# Minibinder design against a virion structural protein

The target is a virion structural protein, with the sequence: MPCDNQVGVKNIMLTFRDCDTDEVYGPISHELSSDTQPQYRTCGYENEPLPGGYVRRSVSNEQIELTIVRNLGIPLSLYQGCASIDIQIEHFNGLVYSAVDGTGTGAETSDGHEVTMTLIYREIDELLPAGTLDTTVSLAA

The starting binder has the sequence: SISLRFLLLFYYRYFKYRGKMSKKEIEKVVEFIVKFYEENVEKDSPYTAEEVREMLYEAFEKGPEYLLELINLLN

Co-folded model of the target and the binder:
């Protein structure tokens, strides 16, 4: 492969729960900003095979950093730390990062259309297709 | 666009984190998934939306791993 960011992001889905009102926004799909990739700060503790062709690796005190195109139906403050955020990111190779009840800050990037977020979670699941750790081919769509 | 598999995986994690979900939460999530299934999957699947609804309620009663088993079944 050419020099790129390993494997691109296929899907990002977020749910926001307003910390003040408990109002829930989402789940809503989001797009990465062009030419960016999420950054994960995770430490695997244990690999656990799961049904559905996944292997779970649980980590704690972890971060997801990403820059996404903002959804205008969601108040900006919810991206910027005023919400509890659930996130799921799927990459084209089937790798999934999934976490709930995180918090963090965001800043607008150029033109007010993008938000850079640093999300902190107690636990992030890194879900690997079973074949990633051995020769077993995993998932159908 | 997201797949049913992606959606089930999302709710697997949510359910696992919460440990237990209220009947109201379960109903909201099941109806959301069933609506997605009706609109995007049902015409190409051997299972009706009603069958999927029943499978989802059973999964939420049994535990989060049962949502993952639906990925293989409803694939």
């Amino acid at each position: 492969m050419p020099c790129d960011n390993q494997v691109g992001v296929k899907n990002i889905m977020l749910t926001f729960r307003d910390c003040d009102t408990d109002e829930v926004y989402g789940p809503i799909s989001h797009e990465l900003s062009s030419d960016t990739q999420p950054q994960y700060r995770t430490c695997g503790y244990e690999n656990e095979p799961l049904p559905g062709g996944y292997v779970r690796r649980s980590v704690s005190n972890e971060q997801i950093e990403l820059t996404i195109v903002r959804n205008l139906g969601i108040p900006l403050s919810l991206y910027q730390g005023c919400a509890s955020i659930d996130i799921q990111i799927e990459h084209f190779n089937g790798l999934v990062y999934s976490a709930v009840d995180g918090t963090g800050t965001g800043a607008e990037t150029s033109d007010g259309h993008e938000v850079t977020m640093t999300l902190i979670y107690r636990e992030i699941d890194e879900l690997l297709p079973a074949g990633t750790l051995d020769t077993t081919v995993s998932l159908a769509a | 666009s997201i797949s049913l598999r992606f959606l089930l995986l999302f709710y697997y994690r949510y359910f696992k984190y919460r440990g237990k979900m209220s009947k109201k939460e379960i109903e909201k999530v099941v109806e959301f998934i069933v609506k997605f299934y009706e609109e995007n999957v049902e015409k190409d699947s051997p299972y009706t939306a009603e069958e999927v609804r029943e499978m989802l309620y059973e999964a939420f009663e049994k535990g989060p791993e049962y949502l993952l088993e639906l990925i293989n079944l409803l694939n």

All structures and binding outcomes described here come from computation, and none was measured experimentally.

## 1. L9→E and Y17→K

Mutating the binder's first helix with L9→E and Y17→K is predicted to be strongly deleterious. In the parent, here the starting design, L9 rests on target L127, while Y17 lies against target V100 and hydrogen-bonds to target D101. The variant cannot be placed reliably. Burying a charge beside leucine or losing the aromatic ring could each be responsible.

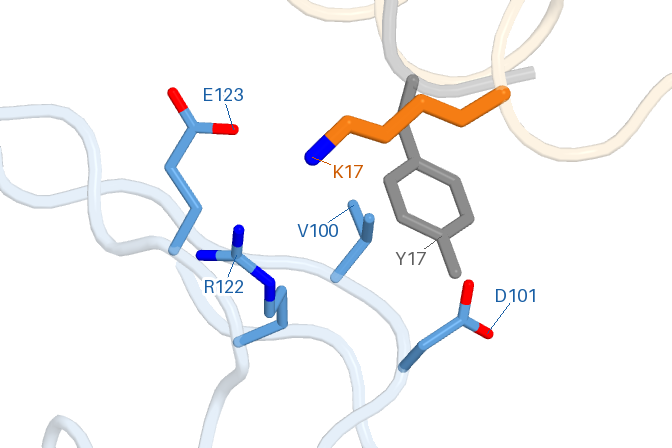
Y17→K near target V100, D101 and E123, with the old side chain in gray, the new in orange and target residues in blue. Throughout, dashed lines are the polar contacts of just the one model drawn; only those that persist from model to model count as bonds in the text.

## 2. S1→N and Y11→V

With S1→N and Y11→V, the modelled interaction gets much weaker. Binder S1, in the N-terminal loop, only grazes target N11, and binder Y11 only grazes target P27. Such light contacts do not explain why the binding mode becomes uncertain, although β-branched valine may suit the first helix poorly.

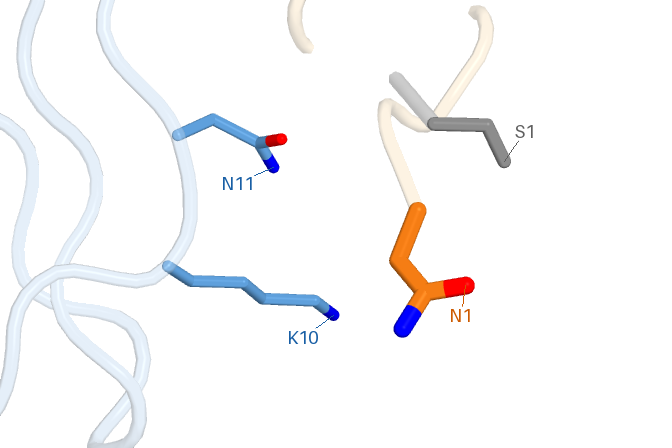
S1→N beside target K10 and N11.

## 3. Y12→T and R13→E

The pair Y12→T and R13→E is predicted to be deleterious. Binder Y12 has no persistent target contact, but its neighbor R13 forms salt bridges with target E123 and D125. No dependable pose emerges for the variant. Glutamate would plausibly be repelled by this acidic patch, though the threonine may contribute.

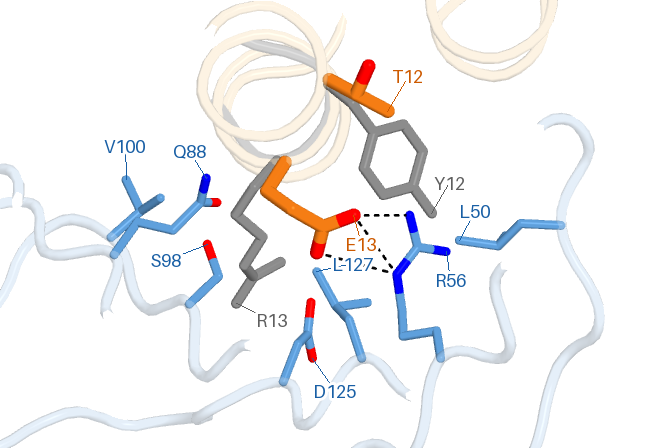
R13→E and Y12→T, with target R56, S98, V100 and D125.

## 4. Y11→T and Y12→K

The modelled interaction weakens sharply when Y11→T is combined with Y12→K. The binder's position becomes unclear, although these tyrosines offer the target only Y11's slight touch on P27. The contacts leave this unexplained; the rings may instead support the binder's own fold.

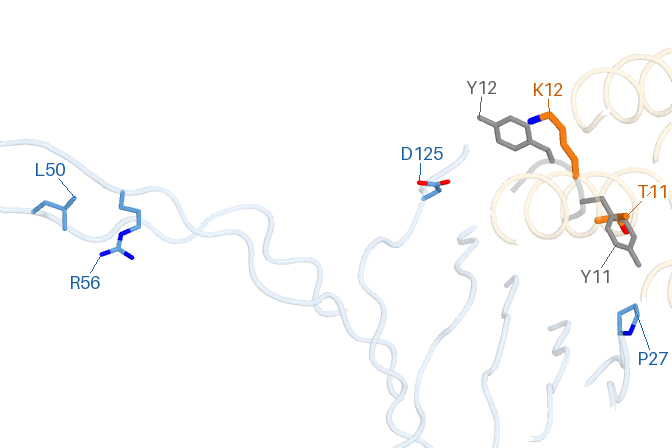
Y12→K and Y11→T, with target P27, L50, R56 and D125.

## 5. R5→P and L9→I

Introducing R5→P and L9→I makes the modelled interaction weaker. In the parent, R5 pairs with target E90 and leans on target L139, while L9 meets target L127. The variant's placement is doubtful. Proline removes the charge and may distort the start of the helix, making it a likelier cause than the conservative isoleucine.

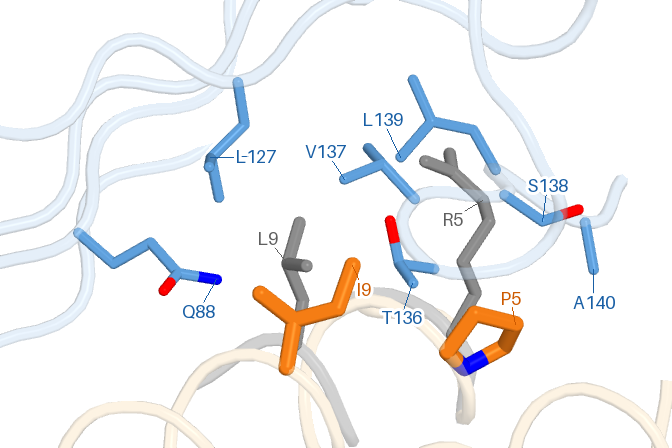
L9→I and R5→P near target Q88, L127 and L139.

## 6. R5→E and R13→W

Together, R5→E and R13→W are predicted to be highly deleterious. Both binder arginines face acidic target residues, E90 for R5 and E123 and D125 for R13, and without them the model settles on no convincing complex. Glutamate may repel target E90, and tryptophan may be too bulky for the polar site around target D125.

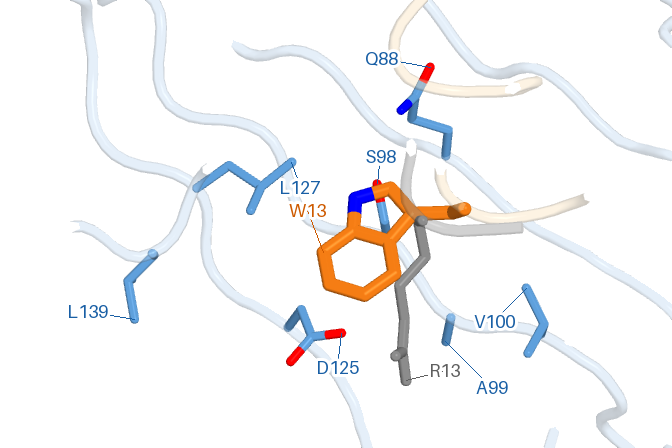
R13→W beside target S98, V100 and D125.

## 7. S1→G and I2→Q

Changing the N-terminal loop by S1→G and I2→Q leaves the modelled interaction far weaker. Binder I2 sits against target N11, which S1 merely brushes. The variant has no trustworthy pose, perhaps because a more flexible, polar terminus covers this part of the target poorly.

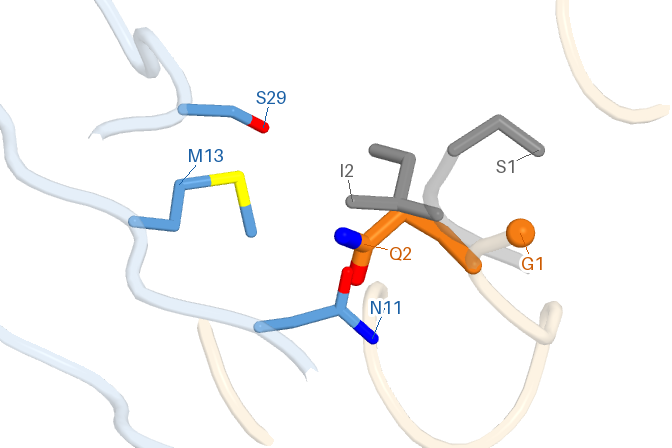
I2→Q and S1→G near target N11, M13 and S29.

## 8. Y11→F and Y14→Q

The combination Y11→F and Y14→Q is predicted to be strongly beneficial. Binder F11 settles onto target P27, which the tyrosine only skimmed. Binder Y14 had marginal contact with target R17, D86 and V100, whereas Q14 hydrogen-bonds to target R17 and lies against target D86.

Elsewhere, binder R5, F10 and R13 gain packing with target Y54, I87 and V100, respectively. A nonpolar ring against proline and a slimmer amide among charged residues may together let the helix seat more closely. This design becomes the parent.

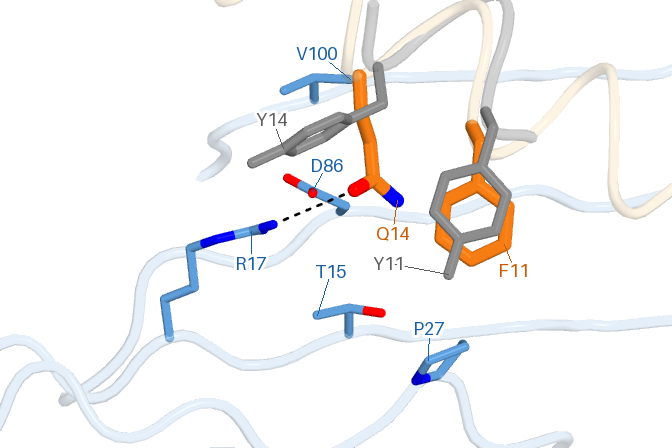
Y14→Q and Y11→F, with target R17, P27, D86 and V100.

## 9. K16→R and R18→Y

The modelled interaction gets stronger with K16→R and R18→Y, both on the first helix. Binder K16 lay near the like charge of target R56, while R16 forms a salt bridge with target D125. Binder R18 paired with target D86 but also crowded target R17; Y18 hydrogen-bonds to both and keeps the packing against the arginine.

Binder Q14 shifts its hydrogen bond from target R17 to D86, and binder E25 loses a salt bridge with target R17. Relief of charge repulsion probably outweighs the lost ion pairs. Both mutations are carried forward.

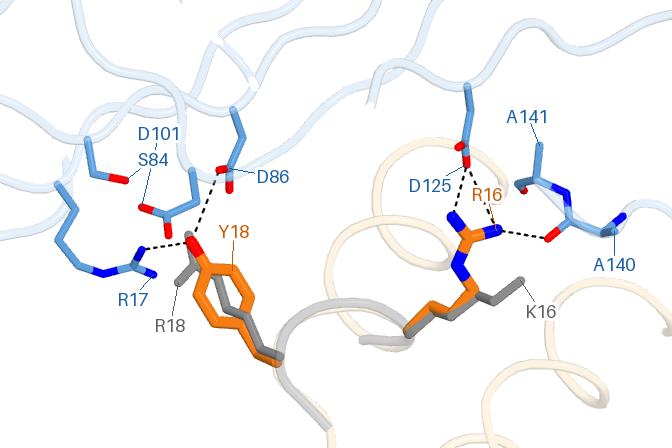
R18→Y and K16→R, with target R17, D86 and D125.

## 10. L7→N and R16→Q

L7→N with R16→Q is predicted to be deleterious. Binder L7 packs against target M13, which asparagine hardly reaches. Q16 gives up the salt bridge to target D125, remaining only loosely near it and target R56, and binder R13 loses its hydrogen bond to the backbone of target E123. Either the hydrophobic or the electrostatic loss could account for the decline.

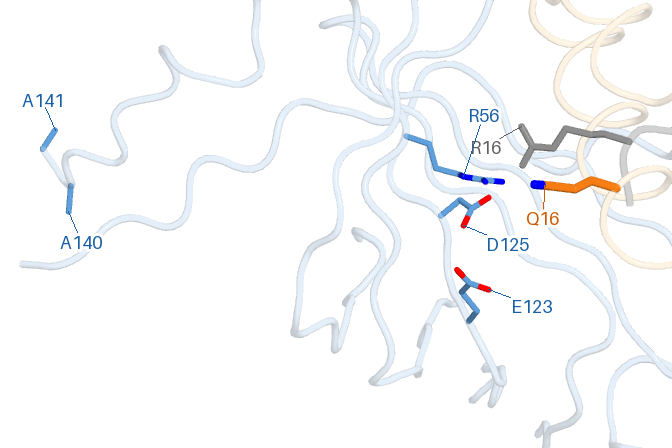
R16→Q near target R56, E123 and D125.

## 11. I2→V and F6→L

Under I2→V and F6→L, the modelled interaction becomes much weaker. In the parent, I2 covers target N11 and M13, and F6 spreads across these and target Q88 and E90. No reliable arrangement is found for the variant. Both replacements are hydrophobic but smaller, suggesting that size and shape matter on these target strands.

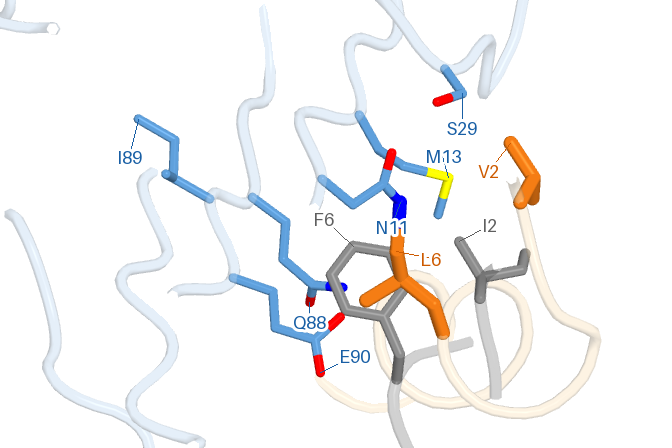
F6→L and I2→V against target N11, M13, Q88 and E90.

## 12. V29→M and I33→H

In the second helix, V29→M and I33→H are predicted to be beneficial. Neither original residue touches the target consistently, nor does M29, but H33 now lies on target P27. Binder F36 also gains contact with target M13 and P27, while binder F11 and F32 leave that proline and binder R13 loses its salt bridge to target E123.

The second helix appears to shift, bringing different rings against the proline, and either mutation could drive this. The variant is the new parent.

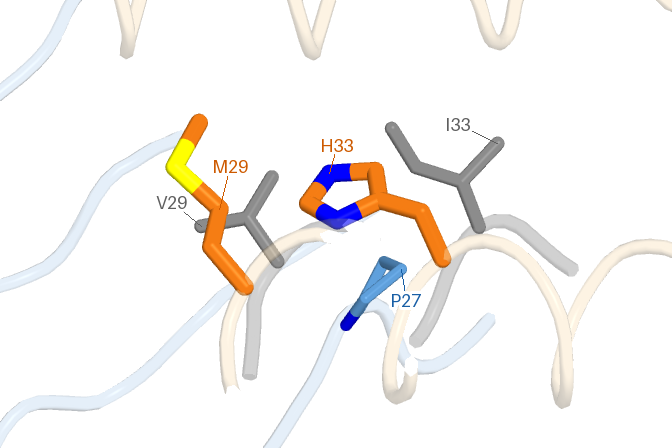
I33→H and V29→M with target P27, the old binder laid onto the new pose.

## 13. R13→A and N72→K

The predicted effect of R13→A with N72→K is neutral. Binder R13 packs against target V100 and forms a salt bridge with target D125, whereas alanine just brushes target S98 and V100. Position 72, in the fourth helix, makes no lasting contact either way. Binder Y18 gains packing with target V100 but loses its hydrogen bond to target D86.

The arginine thus seems dispensable in this parent, which is retained. The earlier losses with glutamate and tryptophan may reflect added charge or bulk, the accompanying mutations, or the different parent.

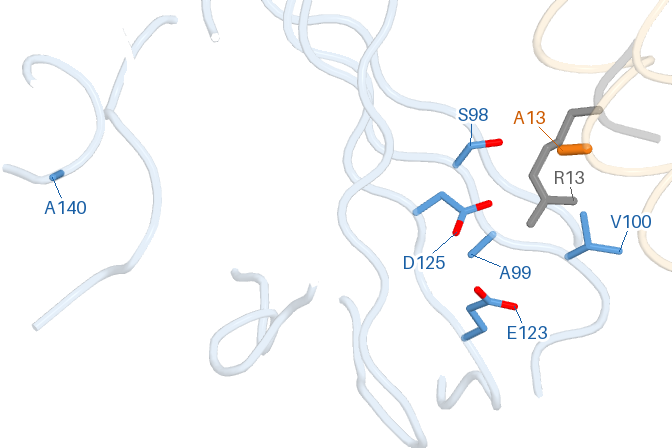
R13→A beside target S98, V100 and D125.

## 14. Y18→F and F36→D

A large weakening of the modelled interaction follows Y18→F and F36→D. Binder Y18 hydrogen-bonds to target R17 and D86, which phenylalanine cannot do without the hydroxyl. Binder F36 covers target M13, P27, I28 and S29, a largely nonpolar patch ill suited to aspartate. The variant's pose is uncertain, and the two effects cannot be separated.

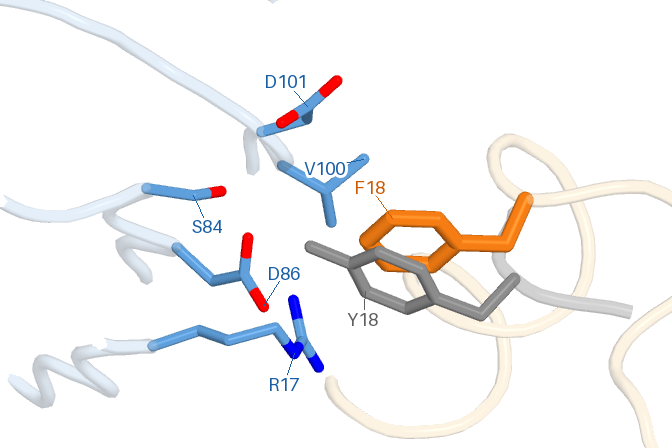
Y18→F near target R17 and D86.

## 15. F10→Y and L68→M

The modelled interaction is essentially unchanged by F10→Y and L68→M. Binder Y10 keeps the ring's packing with target M13, P27, I87 and Q88, and trades packing with target L14, T15 and D86 for hydrogen bonds to the side chain and backbone of target T15.

In the fourth helix, where L68 had no stable contact, M68 reaches target L50, P51 and Y54 and makes a backbone hydrogen bond with target G52. Binder R5 and L9 also meet target Y54, and binder R13 regains its salt bridge with target E123. Why these additions bring no net gain is unclear, and the parent stays.

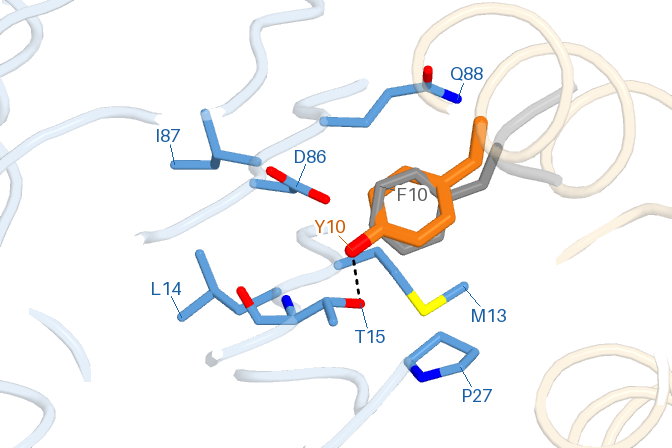
F10→Y among target M13, T15, P27 and Q88.

## 16. F6→Q and Q14→F

F6→Q alongside Q14→F is predicted to be severely deleterious. The binder loses both the ring that covers target N11, M13, Q88 and E90 and the amide that hydrogen-bonds to target T15 and D86. The complex can no longer be modelled with confidence, plausibly because each site receives the chemistry that suits the other.

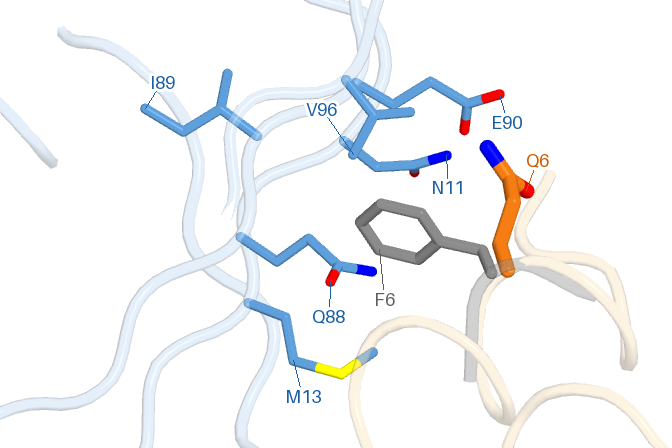
F6→Q near target N11, M13, Q88 and E90, with the variant laid onto the earlier design's pose.

## 17. F6→G and F36→Y

With F6→G and F36→Y, the modelled interaction weakens. Binder G6 preserves the backbone hydrogen bond to target Q88 but none of the ring's packing, and binder L7 loses contact with target M13. Binder Y36 still covers target M13 and P27, and hydrogen-bonds to target S29 while no longer packing on it or target I28. The missing ring at position 6 is the likelier cause.

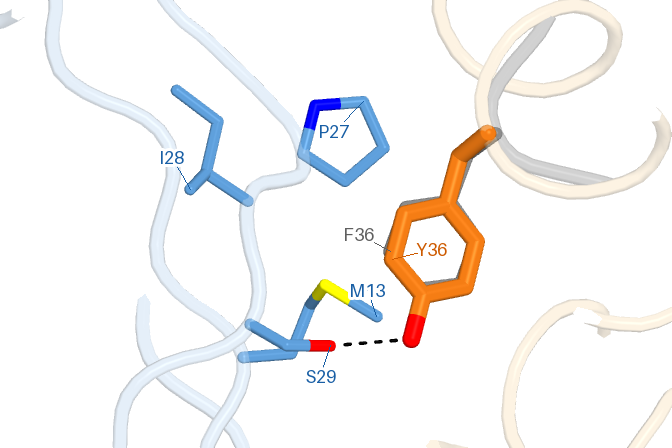
F36→Y against target M13, P27, I28 and S29.

## 18. F6→R and L9→F

The mutations F6→R and L9→F are predicted to be strongly deleterious. Binder L9 only grazes target Q88 and L127 in this parent, whereas F6 is closely packed. Arginine could in principle pair with target E90, yet the variant has no well-defined pose. Loss of the flat ring over target M13 is a plausible reason, though F9 may also crowd the interface.

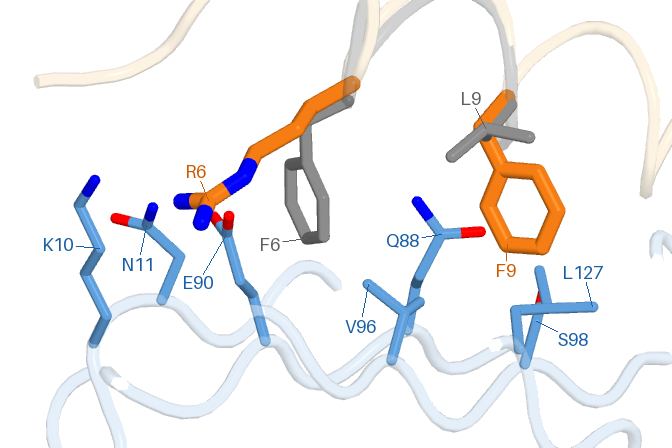
F6→R and L9→F near target N11, Q88, E90 and L127, with the variant laid onto the earlier design's pose.

## The best design and what the predictions favor

The best design comes from round 12 and carries Y11→F, Y14→Q, K16→R, R18→Y, V29→M and I33→H. Its interface is modelled with confidence, and it is predicted to bind far better than the starting design.

Its sequence is: SISLRFLLLFFYRQFRYYGKMSKKEIEKMVEFHVKFYEENVEKDSPYTAEEVREMLYEAFEKGPEYLLELINLLN

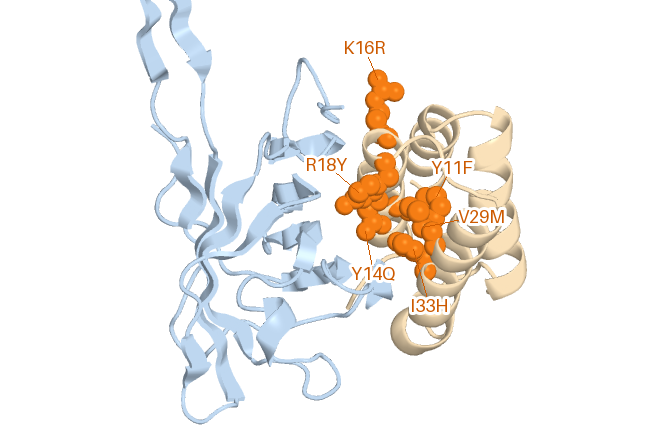
The final complex, with the target in pale blue, the binder in pale orange and side chains that differ from the start as orange spheres.

The predictions favor a hydrophobic core over target M13, P27 and Q88. Binder F6 and F10 carry it, with both backbones hydrogen-bonding to target Q88, while I2, L7, H33 and F36 surround them. Position 6 appears to need its ring, since every replacement tried came with a loss, and position 10 seems to accept tyrosine.

Toward target T15, R17 and D86, the predictions favor neutral hydrogen-bonding side chains such as binder Q14 and Y18, with Y17 reaching target V100 and D101. Positive charge suits the region around target D125, although binder R13 appears replaceable by alanine.

Because mutations came in pairs, these individual preferences remain inferences. They argue against like charges facing target R17, E90 or D125, against proline or added β-branched residues in the first helix, and against small or charged side chains in place of the hydrophobic cover on target M13 and P27.